# Mutating an antibody Fv against an Hpt domain-containing protein

The target was an Hpt domain-containing protein from a Betaproteobacteria bacterium.

Target sequence: MLLDRELIAEIRRIEQATGRDDLFSGFVRSLERSLAGFGTAFSDYIARGDTSAAARAAHTLKGGCRQLGAQALGDLFADIERWAKAGDYAEAKRAFDGGAGLITQSLEELKRA

Starting antibody, with heavy (HC) and light (LC) chains each numbered sequentially: VH: EVQLVESGGGLIQPGGSLRLSCVVSGFTGVPADISWIRQAPGKGLEWVSVIEDDGGTYYADSVKGRFTISRDSSQNTLYLQMNSLRAEDTAVYYCAREEFASTAWGQGTLVTVSS VL: DIQMTQSPSPLSASVGDRVTITCQASQDISDNLNWYQQKPGKAPKLLIHDASYLAAGVPSRFSGSGSGTDFTFTISSLQPEDIATYYCQQDYSYPLTFGGGTKVEIK

All structures and effects described here came from computation, and none was measured at the bench.

## 1. HC E99Y

The first mutation, HC E99Y in CDR-H3, was predicted to be neutral. The glutamate had only grazed target Q67, and the tyrosine merely brushed target I14 and Q67, while HC V30 gained contact with target L7. The ring apparently found little to grip, and the starting design remained the parent sequence.

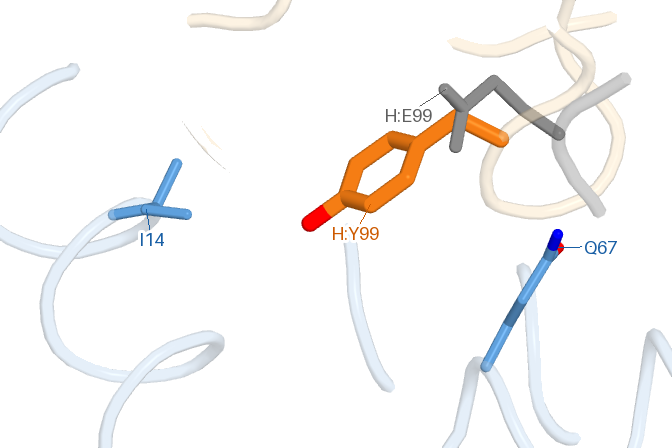
HC E99Y is shown beside target I14 and Q67, with the old side chain gray, the new one orange and target residues blue. The close-ups each come from a single predicted structure, whose polar contacts are dashed; the description keeps to bonds found in a majority of the models.

## 2. HC D33W

With HC D33W in CDR-H1, the modelled interface deteriorated sharply. The aspartate had rested against target H59 and hydrogen-bonded to it, whereas the tryptophan variant could not be placed reliably on the target. A bulky indole probably did not fit this close polar contact.

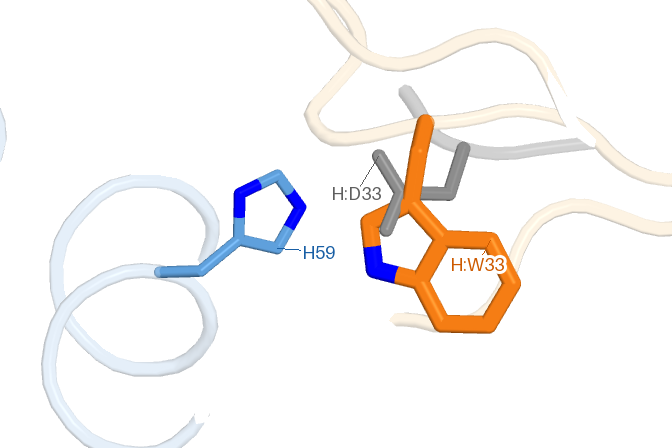
HC D33W is shown with target H59.

## 3. HC D33N

HC D33N, at the same position, was predicted to be strongly deleterious. Again, a pose with a hydrogen bond to target H59 gave way to an uncertain one. Asparagine is nearly the size of aspartate but uncharged, so bulk could not be the whole story, and the negative charge probably mattered.

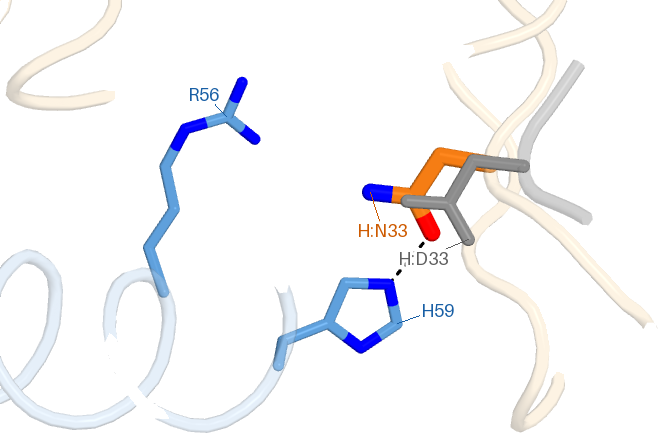
HC D33N is shown with target R56 and H59.

## 4. HC D54Y

In CDR-H2, HC D54Y made the antibody far less likely to bind, by the model. The aspartate had formed a salt bridge with target K85 while sitting near the like charge of target E81. Tyrosine might have relieved that repulsion, but no dependable pose emerged. Either the lost charge or the added bulk could have been responsible.

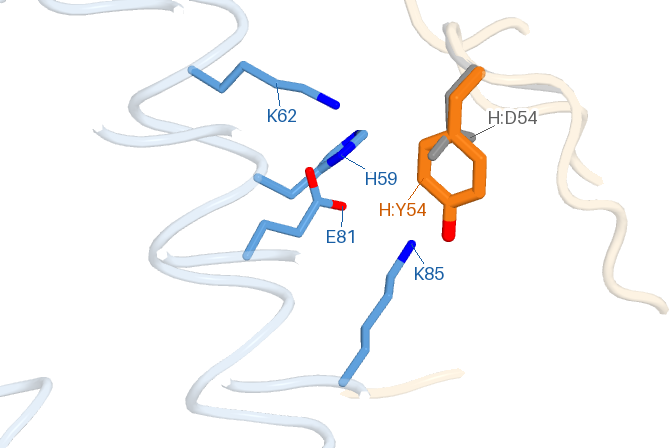
HC D54Y, laid onto the parent's pose, is shown with target H59, K62, E81 and K85.

## 5. LC D28E/Y92G

The double mutation LC D28E/Y92G was about level with the parent sequence by the score and was not kept. In CDR-L3, LC Y92 had lain against target Y45 and hydrogen-bonded to target R48, while glycine only skimmed target A53 and R56. In CDR-L1, LC D28 had lacked a stable contact, and the longer glutamate just reached target R48. The contacts did not explain why losing the ring cost so little, and the two effects could not be separated.

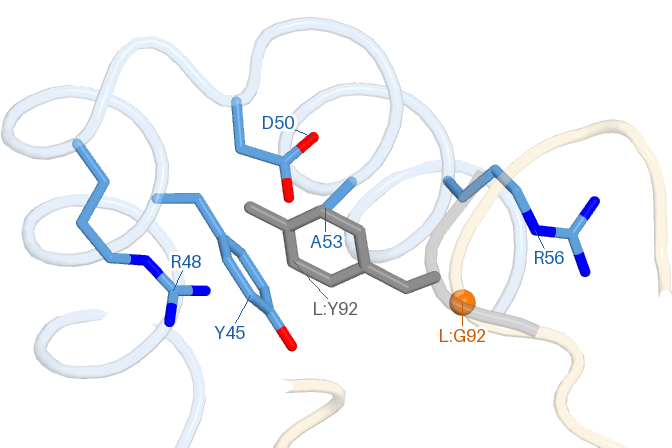
LC Y92G is shown with target Y45, R48, D50, A53 and R56.

## 6. LC S93K

The CDR-L3 variant LC S93K was predicted to bind much more tightly and became the parent sequence. Serine had made only a glancing contact with target R56. Lysine formed a salt bridge with target D50 and leaned on target A53, while LC D28 gained packing and a backbone hydrogen bond with target R48. Lysine seemed to suit the site twice over, with a hydrocarbon stem for the alanine and a charged tip for the aspartate.

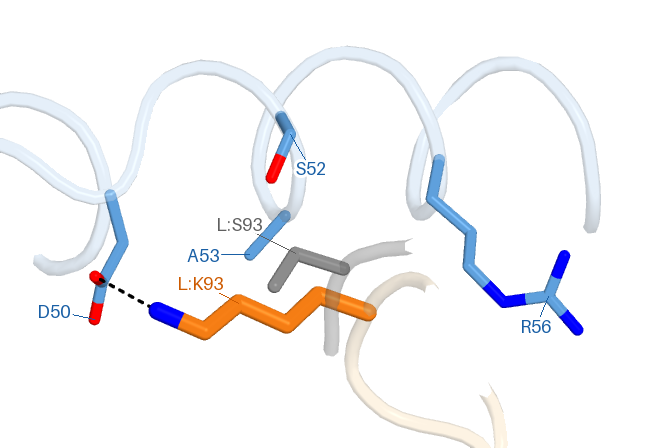
LC S93K is shown with target D50, S52, A53 and R56.

## 7. LC Y92K

Next door, LC Y92K was inferior by the score. In the new parent, the tyrosine had packed against target Y45, D50 and A53 and hydrogen-bonded to target R48 and D50. Lysine kept only the Y45 contact, and the pose shifted. New interactions, including a salt bridge from LC D31 to target R33, came with further losses, including the backbone hydrogen bond between LC D28 and target R48. A flexible cation was probably a poor substitute for a ring beside that arginine.

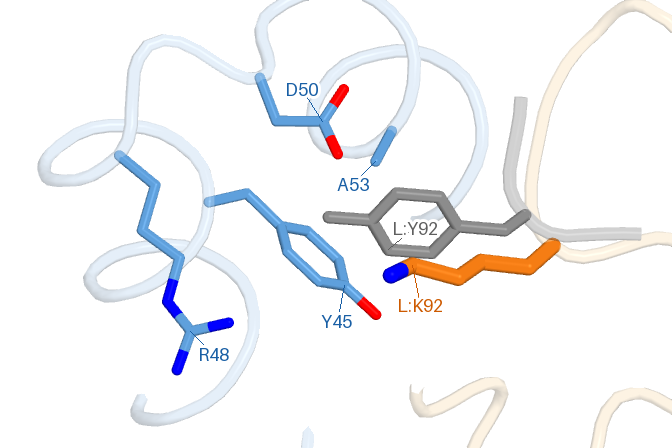
LC Y92K is shown with target Y45, R48, D50 and A53.

## 8. HC D54Y

HC D54Y, now made alongside LC K93, was again predicted to be highly deleterious. This time the parent's aspartate had lain near target E81 without bridging to target K85, yet tyrosine still left the placement unresolved. That salt bridge alone was therefore an unlikely explanation, and the loop may have needed a small or acidic residue here.

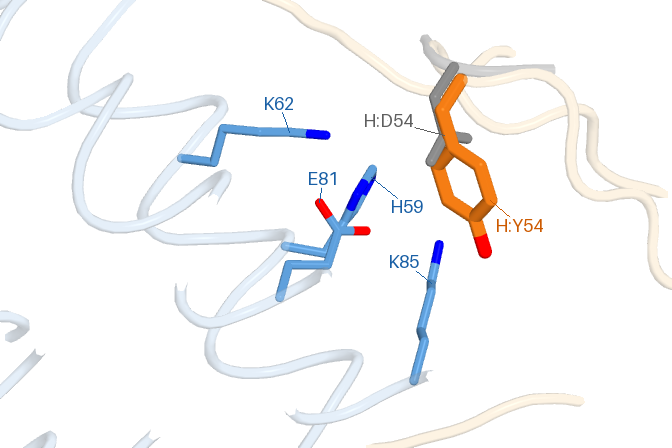
HC D54Y is overlaid on the parent's pose, with target H59, K62, E81 and K85.

## 9. LC K93Y

LC K93Y caused the modelled interface to deteriorate greatly. Tyrosine still touched target A53 and added target S52, but the salt bridge to target D50 became a hydrogen bond. LC D28 also lost its hold on target R48. Together with the serine comparison, this suggested that positive charge counted for more here than extra packing.

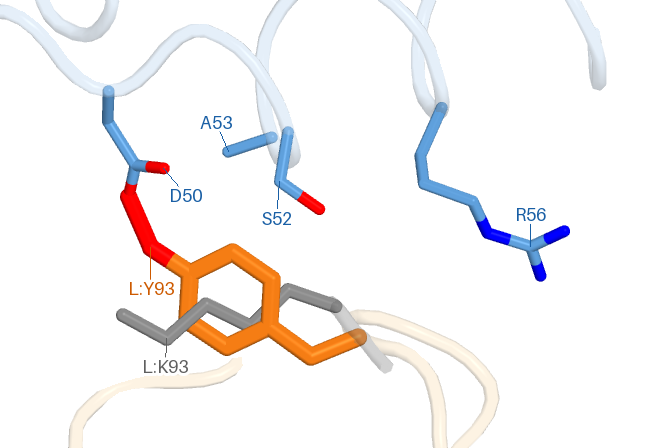
LC K93Y is shown with target D50, S52, A53 and R56.

## 10. HC D33S

Back in CDR-H1, the HC D33S variant was predicted to bind more weakly. Serine preserved the hydrogen bond to target H59 but lost the packing against it, while LC K93 picked up target S52. The penalty was milder than with tryptophan or asparagine. Perhaps a small hydroxyl could partly stand in for the carboxylate where an indole or an amide could not.

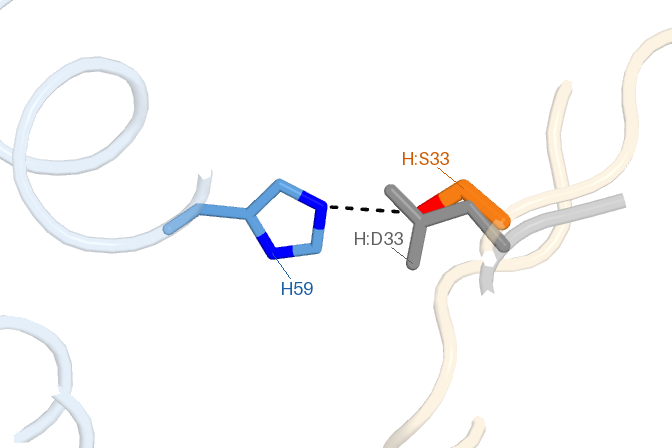
HC D33S is shown with target H59.

## 11. HC G56D

HC G56D in CDR-H2 was predicted to be beneficial and joined LC S93K in the parent sequence. Glycine had made no lasting contact, whereas aspartate formed a salt bridge with target K85. Offering that lysine another carboxylate from this already acidic loop apparently outweighed a lost contact between HC F100 and target L68.

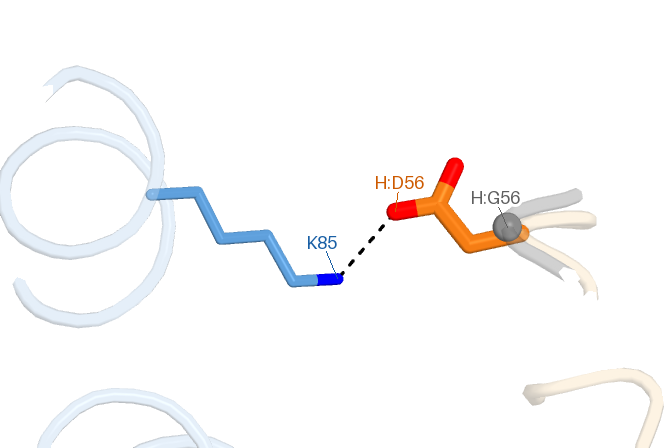
HC G56D is shown with target K85.

## 12. LC H49L

The framework mutation LC H49L left the score essentially unchanged and was not carried forward. Histidine had lightly touched target S30 and R33, and leucine made no consistent contact. Elsewhere, gains and losses seemed to cancel. For example, HC D53 gained a salt bridge to target R66, and HC F100 traded target S30 and L31 for I11.

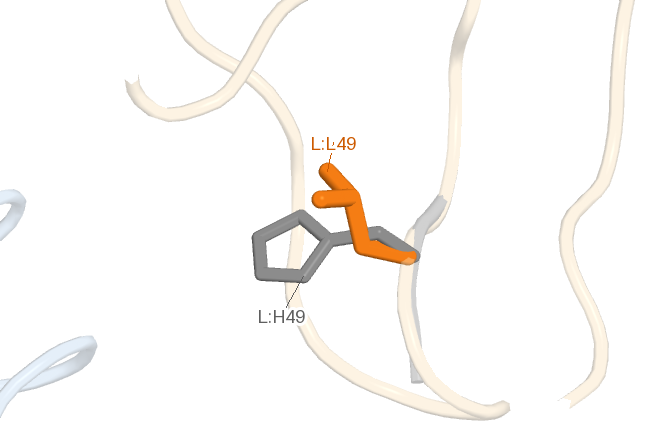
LC H49L is shown with the old binder laid onto the new pose and no target residue close enough to draw.

## 13. HC D53L

By the model, HC D53L in CDR-H2 made binding much less likely. Aspartate had formed a salt bridge with target K62, whereas leucine simply lay against target H59 and K62. The bridge from HC D54 to target K85, present in this parent, also disappeared, although HC E98 gained a backbone hydrogen bond to target Q67. Hydrophobic contact seemed unable to replace charge pairing with these lysines.

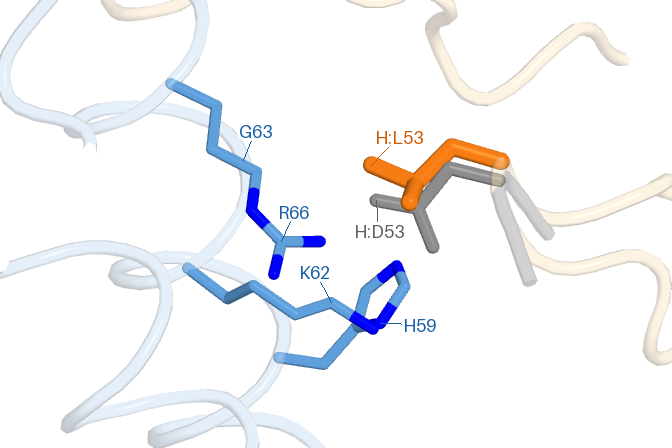
HC D53L is shown with target H59, K62, G63 and R66.

## 14. LC I29Y

In CDR-L1, LC I29Y was predicted to be deleterious. Neither residue made steady contact with the target, yet HC F100 moved from target S30, L31 and G64 to target I11, F27 and L68. The larger ring may have disturbed the antibody's own packing, but the contacts gave no direct explanation.

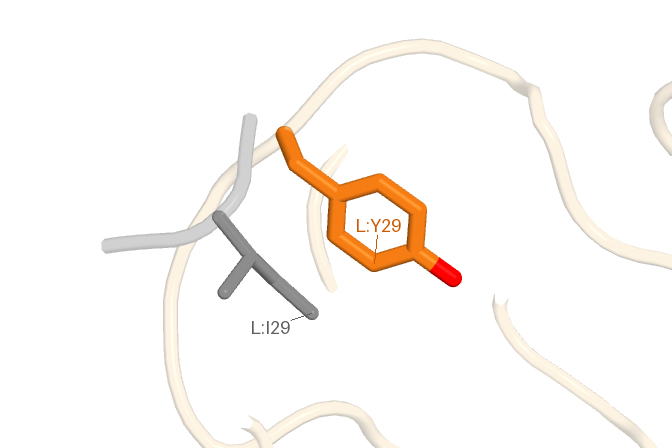
LC I29Y is shown with no target residue near enough to draw.

## 15. LC S30N/D91L

With LC S30N/D91L, the modelled interface improved, and both mutations were kept. In CDR-L1, asparagine retained serine's packing against target Y45 and added a hydrogen bond to it. In CDR-L3, leucine preserved the backbone hydrogen bond to target R56, which evidently did not require an acidic side chain. LC L96 also came to rest against that arginine. Because the mutations arrived together, neither could take the credit alone.

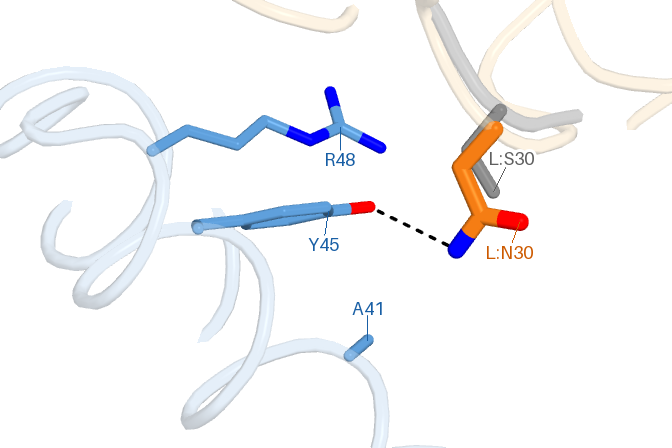
LC S30N is shown with target A41, Y45 and R48.

## The resulting design and its lessons

The best design combined HC G56D with LC S30N/D91L/S93K and was far superior to the start by the score, with a confidently predicted interface.

Final sequence: VH: EVQLVESGGGLIQPGGSLRLSCVVSGFTGVPADISWIRQAPGKGLEWVSVIEDDGDTYYADSVKGRFTISRDSSQNTLYLQMNSLRAEDTAVYYCAREEFASTAWGQGTLVTVSS VL: DIQMTQSPSPLSASVGDRVTITCQASQDINDNLNWYQQKPGKAPKLLIHDASYLAAGVPSRFSGSGSGTDFTFTISSLQPEDIATYYCQQLYKYPLTFGGGTKVEIK

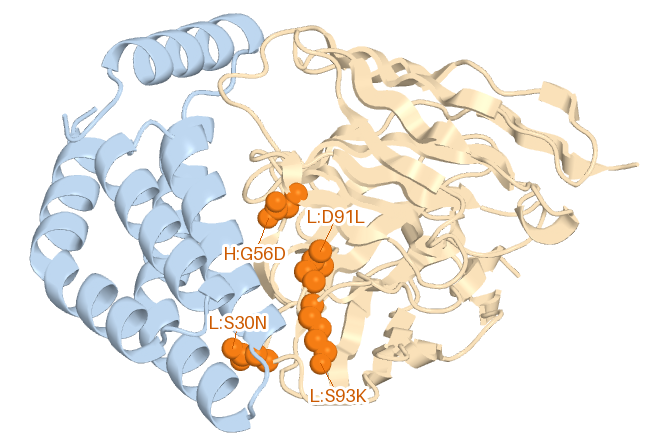
The final complex is shown with the target pale blue, the binder pale orange and the side chains that differ from the start as orange spheres.

So what did this target want? Above all, the predictions favored well-placed charges. On the heavy chain, that meant aspartate at HC 33 against target H59, and an acidic CDR-H2, with HC D53 facing target K62 and HC E52 and D56 facing target K85. On the light chain, it meant lysine at LC 93 opposite target D50.

Around those charges, the favored design used rings and hydrogen bonds. LC Y92 spanned target Y45, R48, D50 and A53, LC D28 engaged target R48, LC N30 met target Y45, and LC L91, Y94 and L96 gathered around target R56. HC F27 covered target L7, I11 and I14, and HC F100 lay against target L31 and its neighbours, although neither phenylalanine was ever mutated.

The predictions argued against replacing HC D33, even with asparagine, and against trading HC D53, HC D54 or LC K93 for hydrophobic or aromatic side chains. They also disfavored lysine at LC 92 and tyrosine at LC 29. Where a salt bridge was already modelled, they favored keeping it over exchanging it for extra packing.